Biochemist: We have a nanobody and its target, an anti-sigma factor antagonist from Verrucomicrobiota.

Target: MSTVIDGHLDNGILRVKLDVNRMDAFAARDFKKQVDLIWSKDVKQVELDFKQVGFIDSSGVGALLGVYKRLTNTDGQVRLTSVQAPVQSVIELLRLHRIFKIEN

Starting nanobody: EVQLVESGGGLVQAGESLRLSCAASGSIFSNIVFGWYRQPPGKQREGVAAILDEGNPFYAESVKGRFAISKANAKNTVYLQMNSLRPEDTAVYYCKVSQDFGAYWGQGTQVTVSS

Predicted starting complex, target first:
């Protein structure tokens, strides 16, 4: 299993750096497993650093929705930082910027 | 830099079809997204469709099933096939290319759908 994320919990915020250039079907699968490994009941919000990510497809979007769904009982926010233009375009076109807050 | 030229807009009747084209030139890199956006009269610009570098399409819910985005591999040209047009599809349609941390826009082409 290739390392896709580097994450730590900081006062209820799970801060995750995505260590891939592409959030495709392969990366999304490993991302889901690795999020499971670091997830805890103390997670109230998630911050994803997208600095390295230049590509996202439907599998990648699905993985992000999975993170969002884990937070629905807490009203927690999923924030995306350092988002590149191609990724931002996909998120905004799908009108998901309401649930994935892009903070560049 | 990237230059975008839209064409194919016009006046049509409800239920008819149009095909928009967007030719891109200049410095085109990998991992780009081509997109179509539209600005209806008096409204904010909204996303319509996008196609990933590898050909995967994405659509706004309002046009899904009626519009199809595609690209010609040899030409950095993107098309928007618009079927079953409705008066609410009336807008200026813009082509956009997103790469790295930048976006480039075309000049826009008017589409008017009369009832």
């Amino acid at each position: 299993m290739s390392t896709v994320i580097d994450g730590h919990l900081d006062n209820g915020i799970l801060r995750v750096k995505l260590d891939v250039n592409r959030m495709d079907a392969f990366a999304a699968r490993d991302f889901k497993k690795q999020v499971d490994l670091i997830w805890s009941k103390d997670v109230k919000q998630v911050e994803l650093d997208f600095k390295q990510v230049g590509f996202i497809d439907s599998s990648g979007v699905g993985a992000l929705l999975g993170v969002y769904k884990r937070l629905t009982n807490t009203d927690g926010q999923v924030r995306l930082t350092s988002v590149q233009a191609p990724v931002q375009s996909v998120i905004e076109l799908l009108r998901l910027h309401r649930i994935f807050k892009i903070e560049n | 830099e990237v230059q975008l030229v839209e064409s194919g807009g016009g006046l049509v009747q409800a239920g008819e079809s149009l095909r928009l084209s967007c030719a891109a030139s200049g410095s085109i890199f990998s991992n780009i997204v081509f997109g179509w956006y539209r600005q209806p009269p008096g409204k904010q610009r909204e996303g319509v469709a996008a196609i990933l570098d590898e050909g995967n399409p994405f659509y706004a819910e309002s046009v899904k099933g009626r519009f199809a985005i595609s690209k010609a591999n040899a030409k950095n040209t993107v098309y928007l096939q618009m079927n079953s047009l409705r008066p609410e599809d009336t807008a200026v349609y813009y082509c956009k290319v997103s790469q790295d941390f930048g976006a480039y826009w075309g000049q826009g082409t008017q589409v008017t759908v009369s009832s």

How does it sit?

Structural biologist: It has no reliable placement, so its contacts can't be assigned. All structures and binding effects here are computed, not measured. Numbering runs sequentially along each chain, without an antibody scheme.

Biochemist: Does F58L, in CDR2, strengthen binding?

Structural biologist: The binder's Phe58 has no assignable partners, and no, predicted binding stays about the same. The placement remains uncertain, though a smaller hydrophobic side chain seems tolerated. The starting design remains the running best.

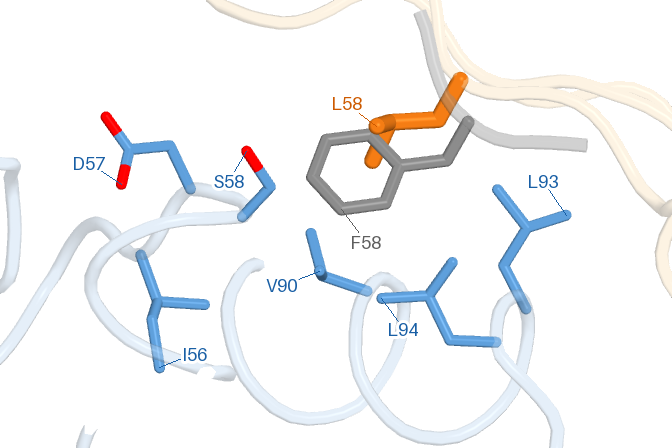
F58L near target Asp57, Val90 and Leu94, with the old side chain gray, the new one orange and target residues blue. The close-ups each come from a single predicted structure, whose polar contacts are dashed; a bond that most other predictions lack is treated as absent in the text.

Biochemist: Y59R, next door: good idea or bad idea?

Structural biologist: What our Tyr59 touches is also unknown. Bad idea; predicted binding drops. An aromatic ring gives way to a flexible positive charge, but without a settled pose I can't say why that hurts.

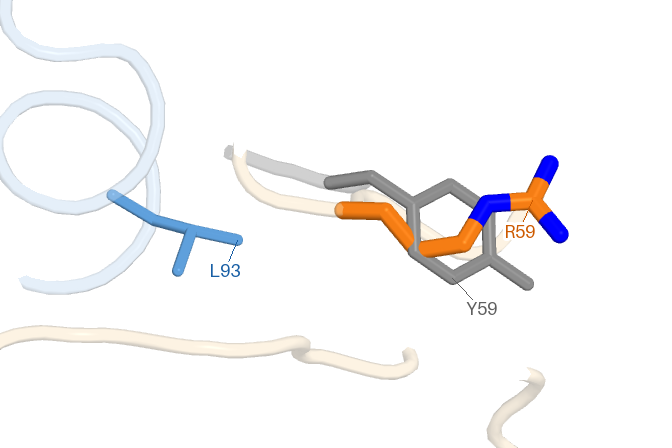
Y59R shown with target Leu93.

Biochemist: If N31H/F58V were adopted, would it be worth keeping?

Structural biologist: Our Asn31, in CDR1, is as unplaced as Phe58. No, computed binding declines. The mutant has no clear pose either, and I can't separate the bulkier histidine from the shorter valine.

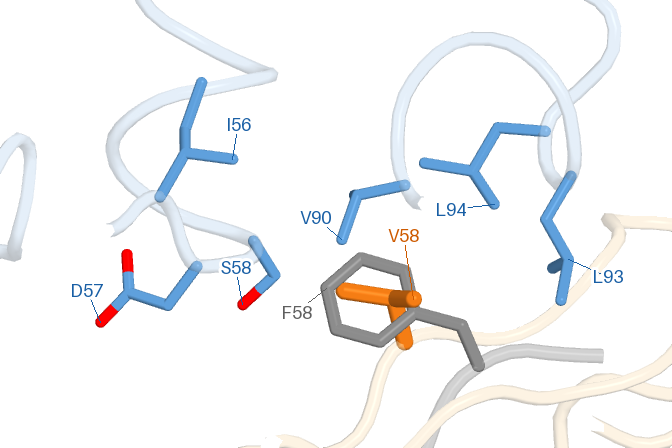
F58V shown with target Asp57, Ser58, Val90 and Leu94.

Biochemist: Does N31Y/L52V strengthen binding?

Structural biologist: Neither our Asn31 nor Leu52, in CDR2, has defined contacts. No, modelled binding gets weaker. One side chain grows and the other shrinks, with no dependable interface to show which matters.

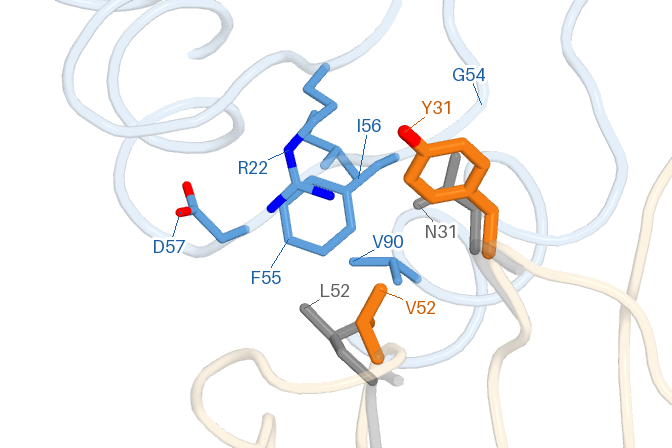
N31Y/L52V shown with target Arg22, Gly54, Phe55 and Ile56.

Biochemist: Is F58Y a good idea or a bad one?

Structural biologist: It adds a hydroxyl to our still unplaced Phe58. A bad one; predicted affinity falls. No pose emerges, but since leucine is tolerated, this position may dislike a polar tip or extra length.

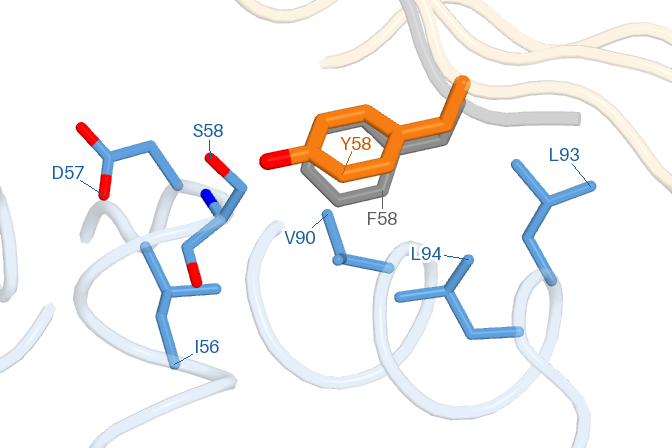
F58Y shown with target Asp57, Val90, Leu93 and Leu94.

Biochemist: Would D100G/F101Y, in CDR3, be worth keeping?

Structural biologist: Our Asp100 and Phe101 have no identifiable partners. Yes, predicted binding improves, making this the running best. A definite pose appears, with our Gly100 forming a backbone-to-backbone hydrogen bond to target Ala85. Our Tyr101 hydrogen-bonds to the target's Lys51 backbone and rests against its Gln84. Glycine may let the loop approach closely while tyrosine adds a polar anchor, though neither change is tested alone.

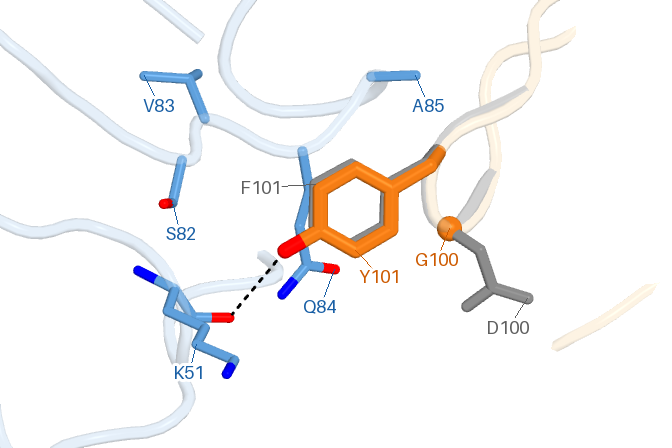
D100G/F101Y shown with target Lys51, Gln84 and Ala85.

Biochemist: On that background, does L52Y/E54Q/Y101L strengthen binding?

Structural biologist: Our Leu52 lies against target Phe55 and Asp57. Our Glu54, also in CDR2, meets that phenylalanine and forms a salt bridge with target Arg22, while Tyr101 sits as just described. No, predicted binding stays about the same, so the running best stands.

The new Tyr52 hydrogen-bonds to the target's Gly54 and Ile56 backbones and contacts its Phe55, Pro86 and Val90. However, our Gln54 loses the salt bridge, Leu101 only grazes the target, and our Asn31 loses a hydrogen bond to target Arg22. Gains and losses plausibly cancel.

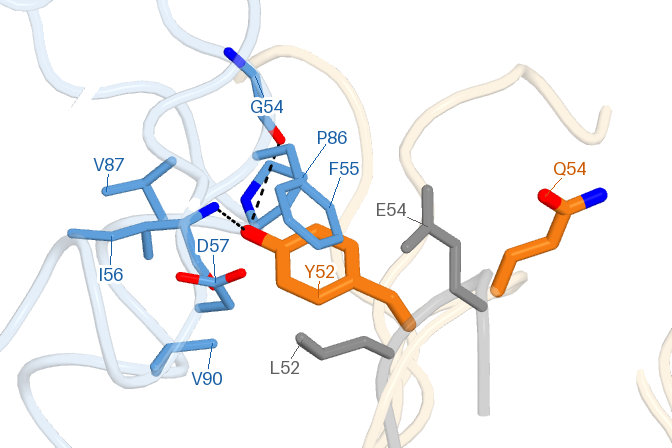
L52Y/E54Q shown with target Gly54, Phe55, Ile56 and Pro86.

Biochemist: S98Y/Q99E, in CDR3: good idea or bad idea?

Structural biologist: Our Ser98 nestles against target Ala85 and Pro86 and hydrogen-bonds to Ser89 in the same helix. Our Gln99 just brushes that helix. Bad idea; computed binding drops sharply, and the pose becomes uncertain. Tyrosine may be too large for that spot, although the added negative charge could contribute.

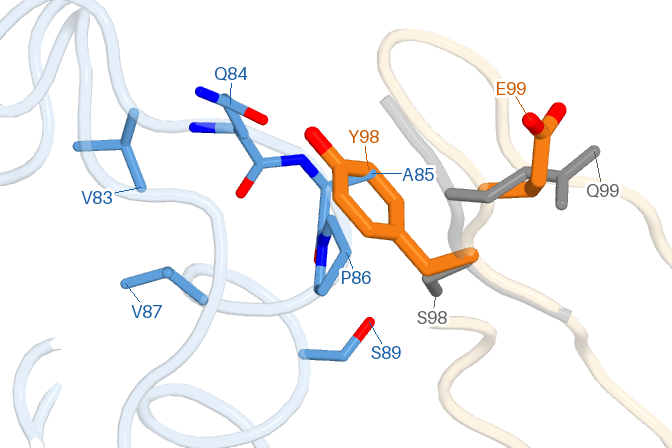
S98Y/Q99E laid onto the earlier design's pose, with target Ala85, Pro86 and Ser89.

Biochemist: If N31L/S98T were adopted, would it be worth keeping?

Structural biologist: Our Asn31 hydrogen-bonds to target Arg22, and our Ser98 to target Ser89. No, predicted binding declines steeply, leaving no trustworthy pose. Leucine's side chain cannot hydrogen-bond, and threonine's extra methyl might crowd the helix. Either could be responsible.

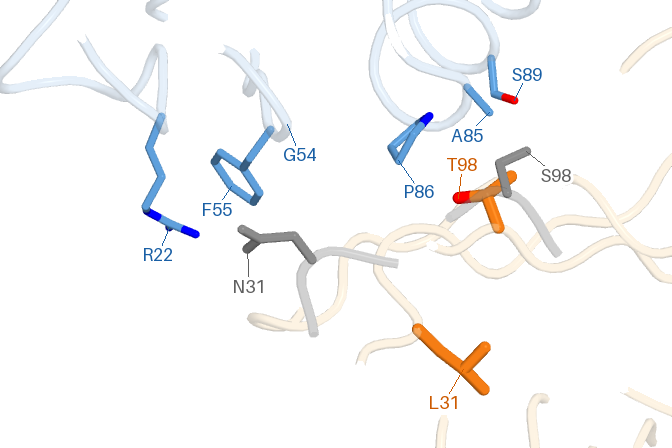
N31L/S98T shown with target Arg22, Pro86 and Ser89.

Biochemist: Does F58V/Y59N strengthen binding?

Structural biologist: In the running best, Phe58 covers the target's Asp57, Ser58, Val90, Leu93 and Leu94, while our Tyr59 skims that Leu93. No, modelled binding gets weaker, and the placement is no longer clear. Valine may be too short to span this largely hydrophobic patch, but its effect isn't isolated.

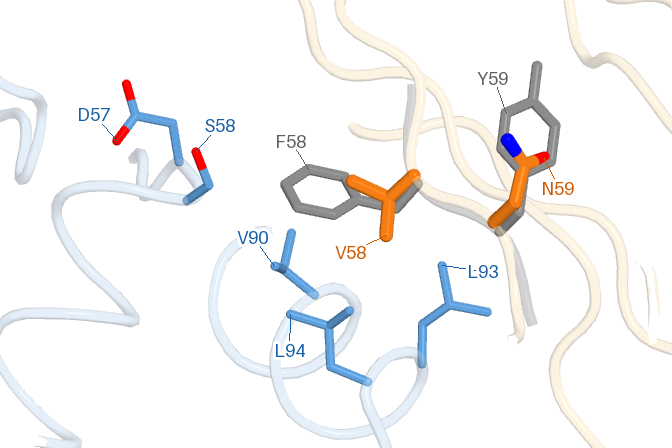
F58V/Y59N shown with target Val90, Leu93 and Leu94.

Biochemist: L52N/S98N/G102S: good idea or bad idea?

Structural biologist: Our Leu52 leans on target Phe55 and Asp57, Ser98 holds the target helix, and Gly102, in CDR3, scarcely reaches target Ala85. Good idea; predicted affinity rises greatly, and this becomes the running best.

Our Asn52 stays against target Phe55 and adds a hydrogen bond to the neighbouring Ile56 backbone. Our Asn98 keeps serine's contacts and now packs against target Ser89 too, while our Ser102 remains peripheral. Elsewhere, our Tyr101 gains a hydrogen bond to the target's Ser82 backbone, though our Lys96 loses one to target Ser89. The two amides probably improve the polar fit, but this mutant alone can't divide the credit.

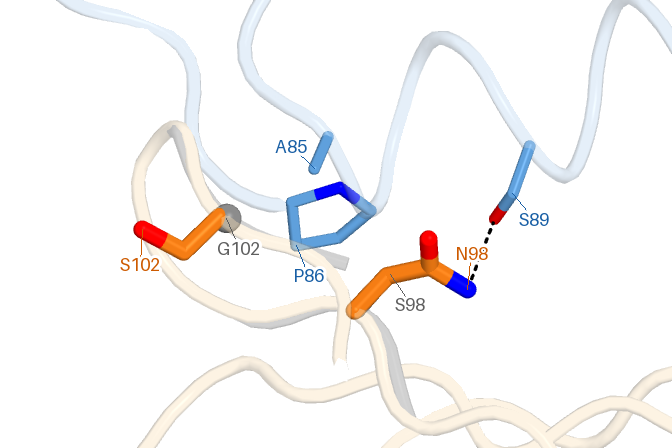
S98N/G102S shown with target Ala85, Pro86 and Ser89.

Biochemist: Would N31M/Y101W/S102F be worth keeping?

Structural biologist: Our Asn31 bonds to target Arg22 and touches target Gly54. Our Tyr101 has that backbone bond and lies along target Val83 and Gln84, while our Ser102 makes little contact. No, computed binding declines severely, with no dependable pose. Removing the amide and tyrosine hydroxyl may cost hydrogen bonds, and the larger side chains may not fit.

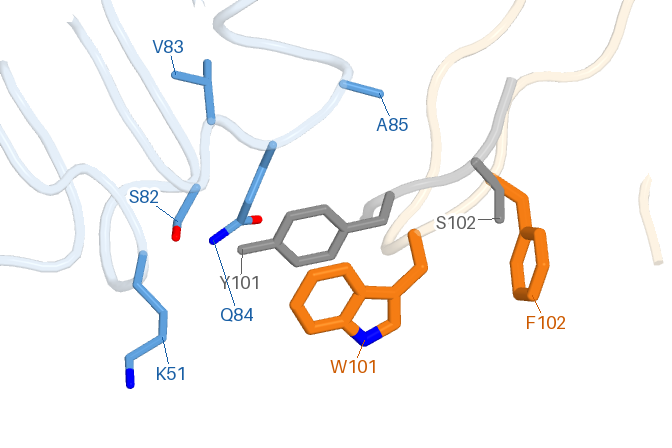
Y101W/S102F laid onto the earlier design's pose, with target Ser82, Val83, Gln84 and Ala85.

Biochemist: Does V33L, in CDR1, strengthen binding?

Structural biologist: Our Val33 sits against target Pro86 and Val90. Yes, it strengthens predicted binding and joins the running best. Leu33 meets the same partners, and its longer reach may fill the space better. Our Asp53 also gains a salt bridge to target Arg22, and our Asn31 and Asp53 both reach target Phe55, so some benefit may be indirect.

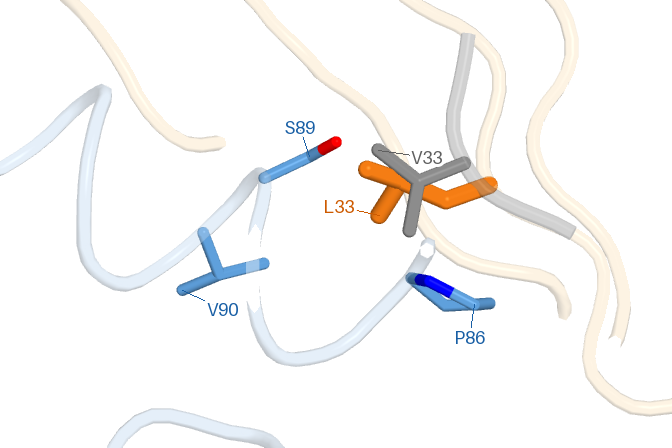
V33L shown with target Pro86, Ser89 and Val90.

Biochemist: N52L/N56S, in CDR2: good idea or bad idea?

Structural biologist: Our Asn52 contacts the target's Phe55 and bonds to its Ile56 backbone, while our Asn56 only brushes that loop. Bad idea; predicted binding drops heavily, and the pose is unresolved. I suspect the missing backbone bond, though serine could contribute.

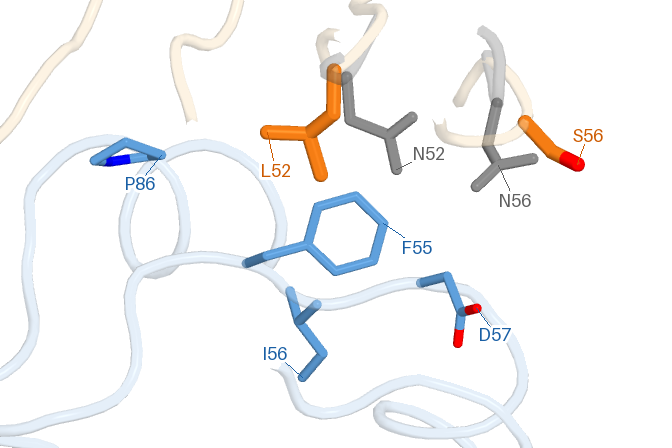
N52L/N56S shown with target Phe55, Ile56 and Asp57.

Biochemist: If P57T were adopted, would it be worth keeping?

Structural biologist: Our Pro57, in CDR2, makes no consistent target contact. No, modelled binding declines greatly. Threonine makes no consistent contact either, but the pose shifts: our Asn52 loses its bond to target Ile56, and our Phe58 leaves target Asp57. Proline's rigid ring probably holds the loop in shape.

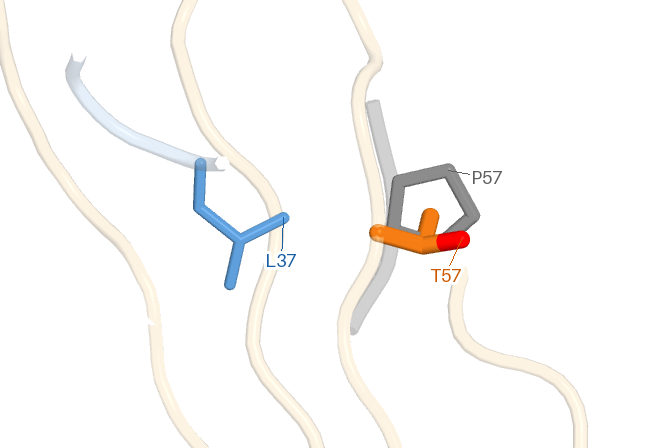
P57T with the old binder laid onto the new pose, shown with target Leu37.

Biochemist: Does N52L alone strengthen binding?

Structural biologist: It replaces our amide bonded to the target's Ile56 backbone. No, predicted binding gets far weaker, with no secure placement. This isolates Asn52 as important, probably through that hydrogen bond. Leucine does allow a pose in an earlier design, so its cost may depend on the surrounding changes.

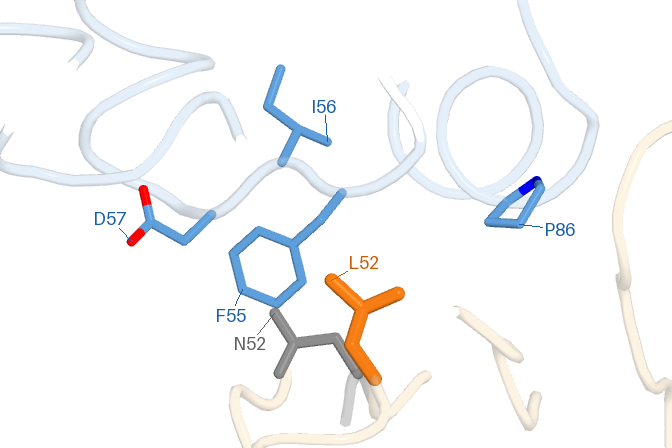
N52L shown with target Phe55, Ile56, Asp57 and Pro86.

Biochemist: Which design is best overall?

Structural biologist: The one carrying V33L/L52N/S98N/D100G/F101Y/G102S, which has a well-defined modelled interface and is predicted to bind far better than the start.

Its sequence: EVQLVESGGGLVQAGESLRLSCAASGSIFSNILFGWYRQPPGKQREGVAAINDEGNPFYAESVKGRFAISKANAKNTVYLQMNSLRPEDTAVYYCKVNQGYSAYWGQGTQVTVSS

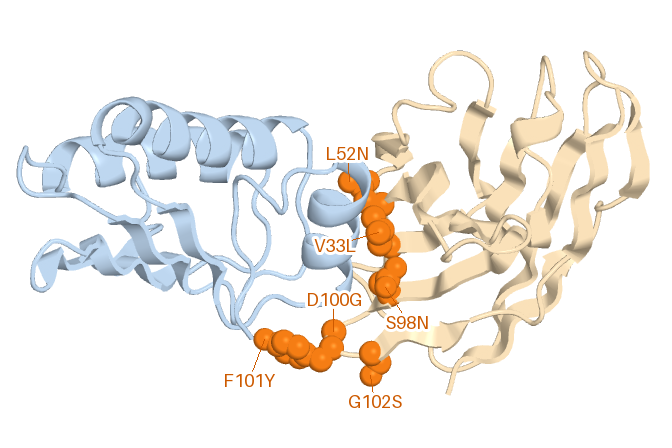
The final complex, with the target pale blue, the binder pale orange and side chains that differ from the start as orange spheres.

Biochemist: What does this target want from a binder?

Structural biologist: The predictions favor polar partners for its loops. The binder's Asn52 bonds to the target's Ile56 backbone, and the binder's Tyr101 to the backbones of target Lys51 and Ser82. Target Arg22 takes a hydrogen bond from our Asn31 and salt bridges from our acidic Asp53 and Glu54, although the latter sits near the like-charged target Asp57.

Along the target helix, they favor hydrophobic cover: our Leu33 over its Pro86 and Val90, and our Phe58 over its Val90 and Leu94. They also favor a compact polar residue, our Asn98, facing target Ser89, and our Gly100 pairing backbones with target Ala85.

Keep the binder's Pro57, apparently for loop shape, and avoid leucine at 52 in this design. More tentatively, since these changes come only in combinations, the predictions disfavor replacing our Asn31, shortening Phe58 to valine, putting tyrosine or threonine at 98, or adding bulk at 101 and 102.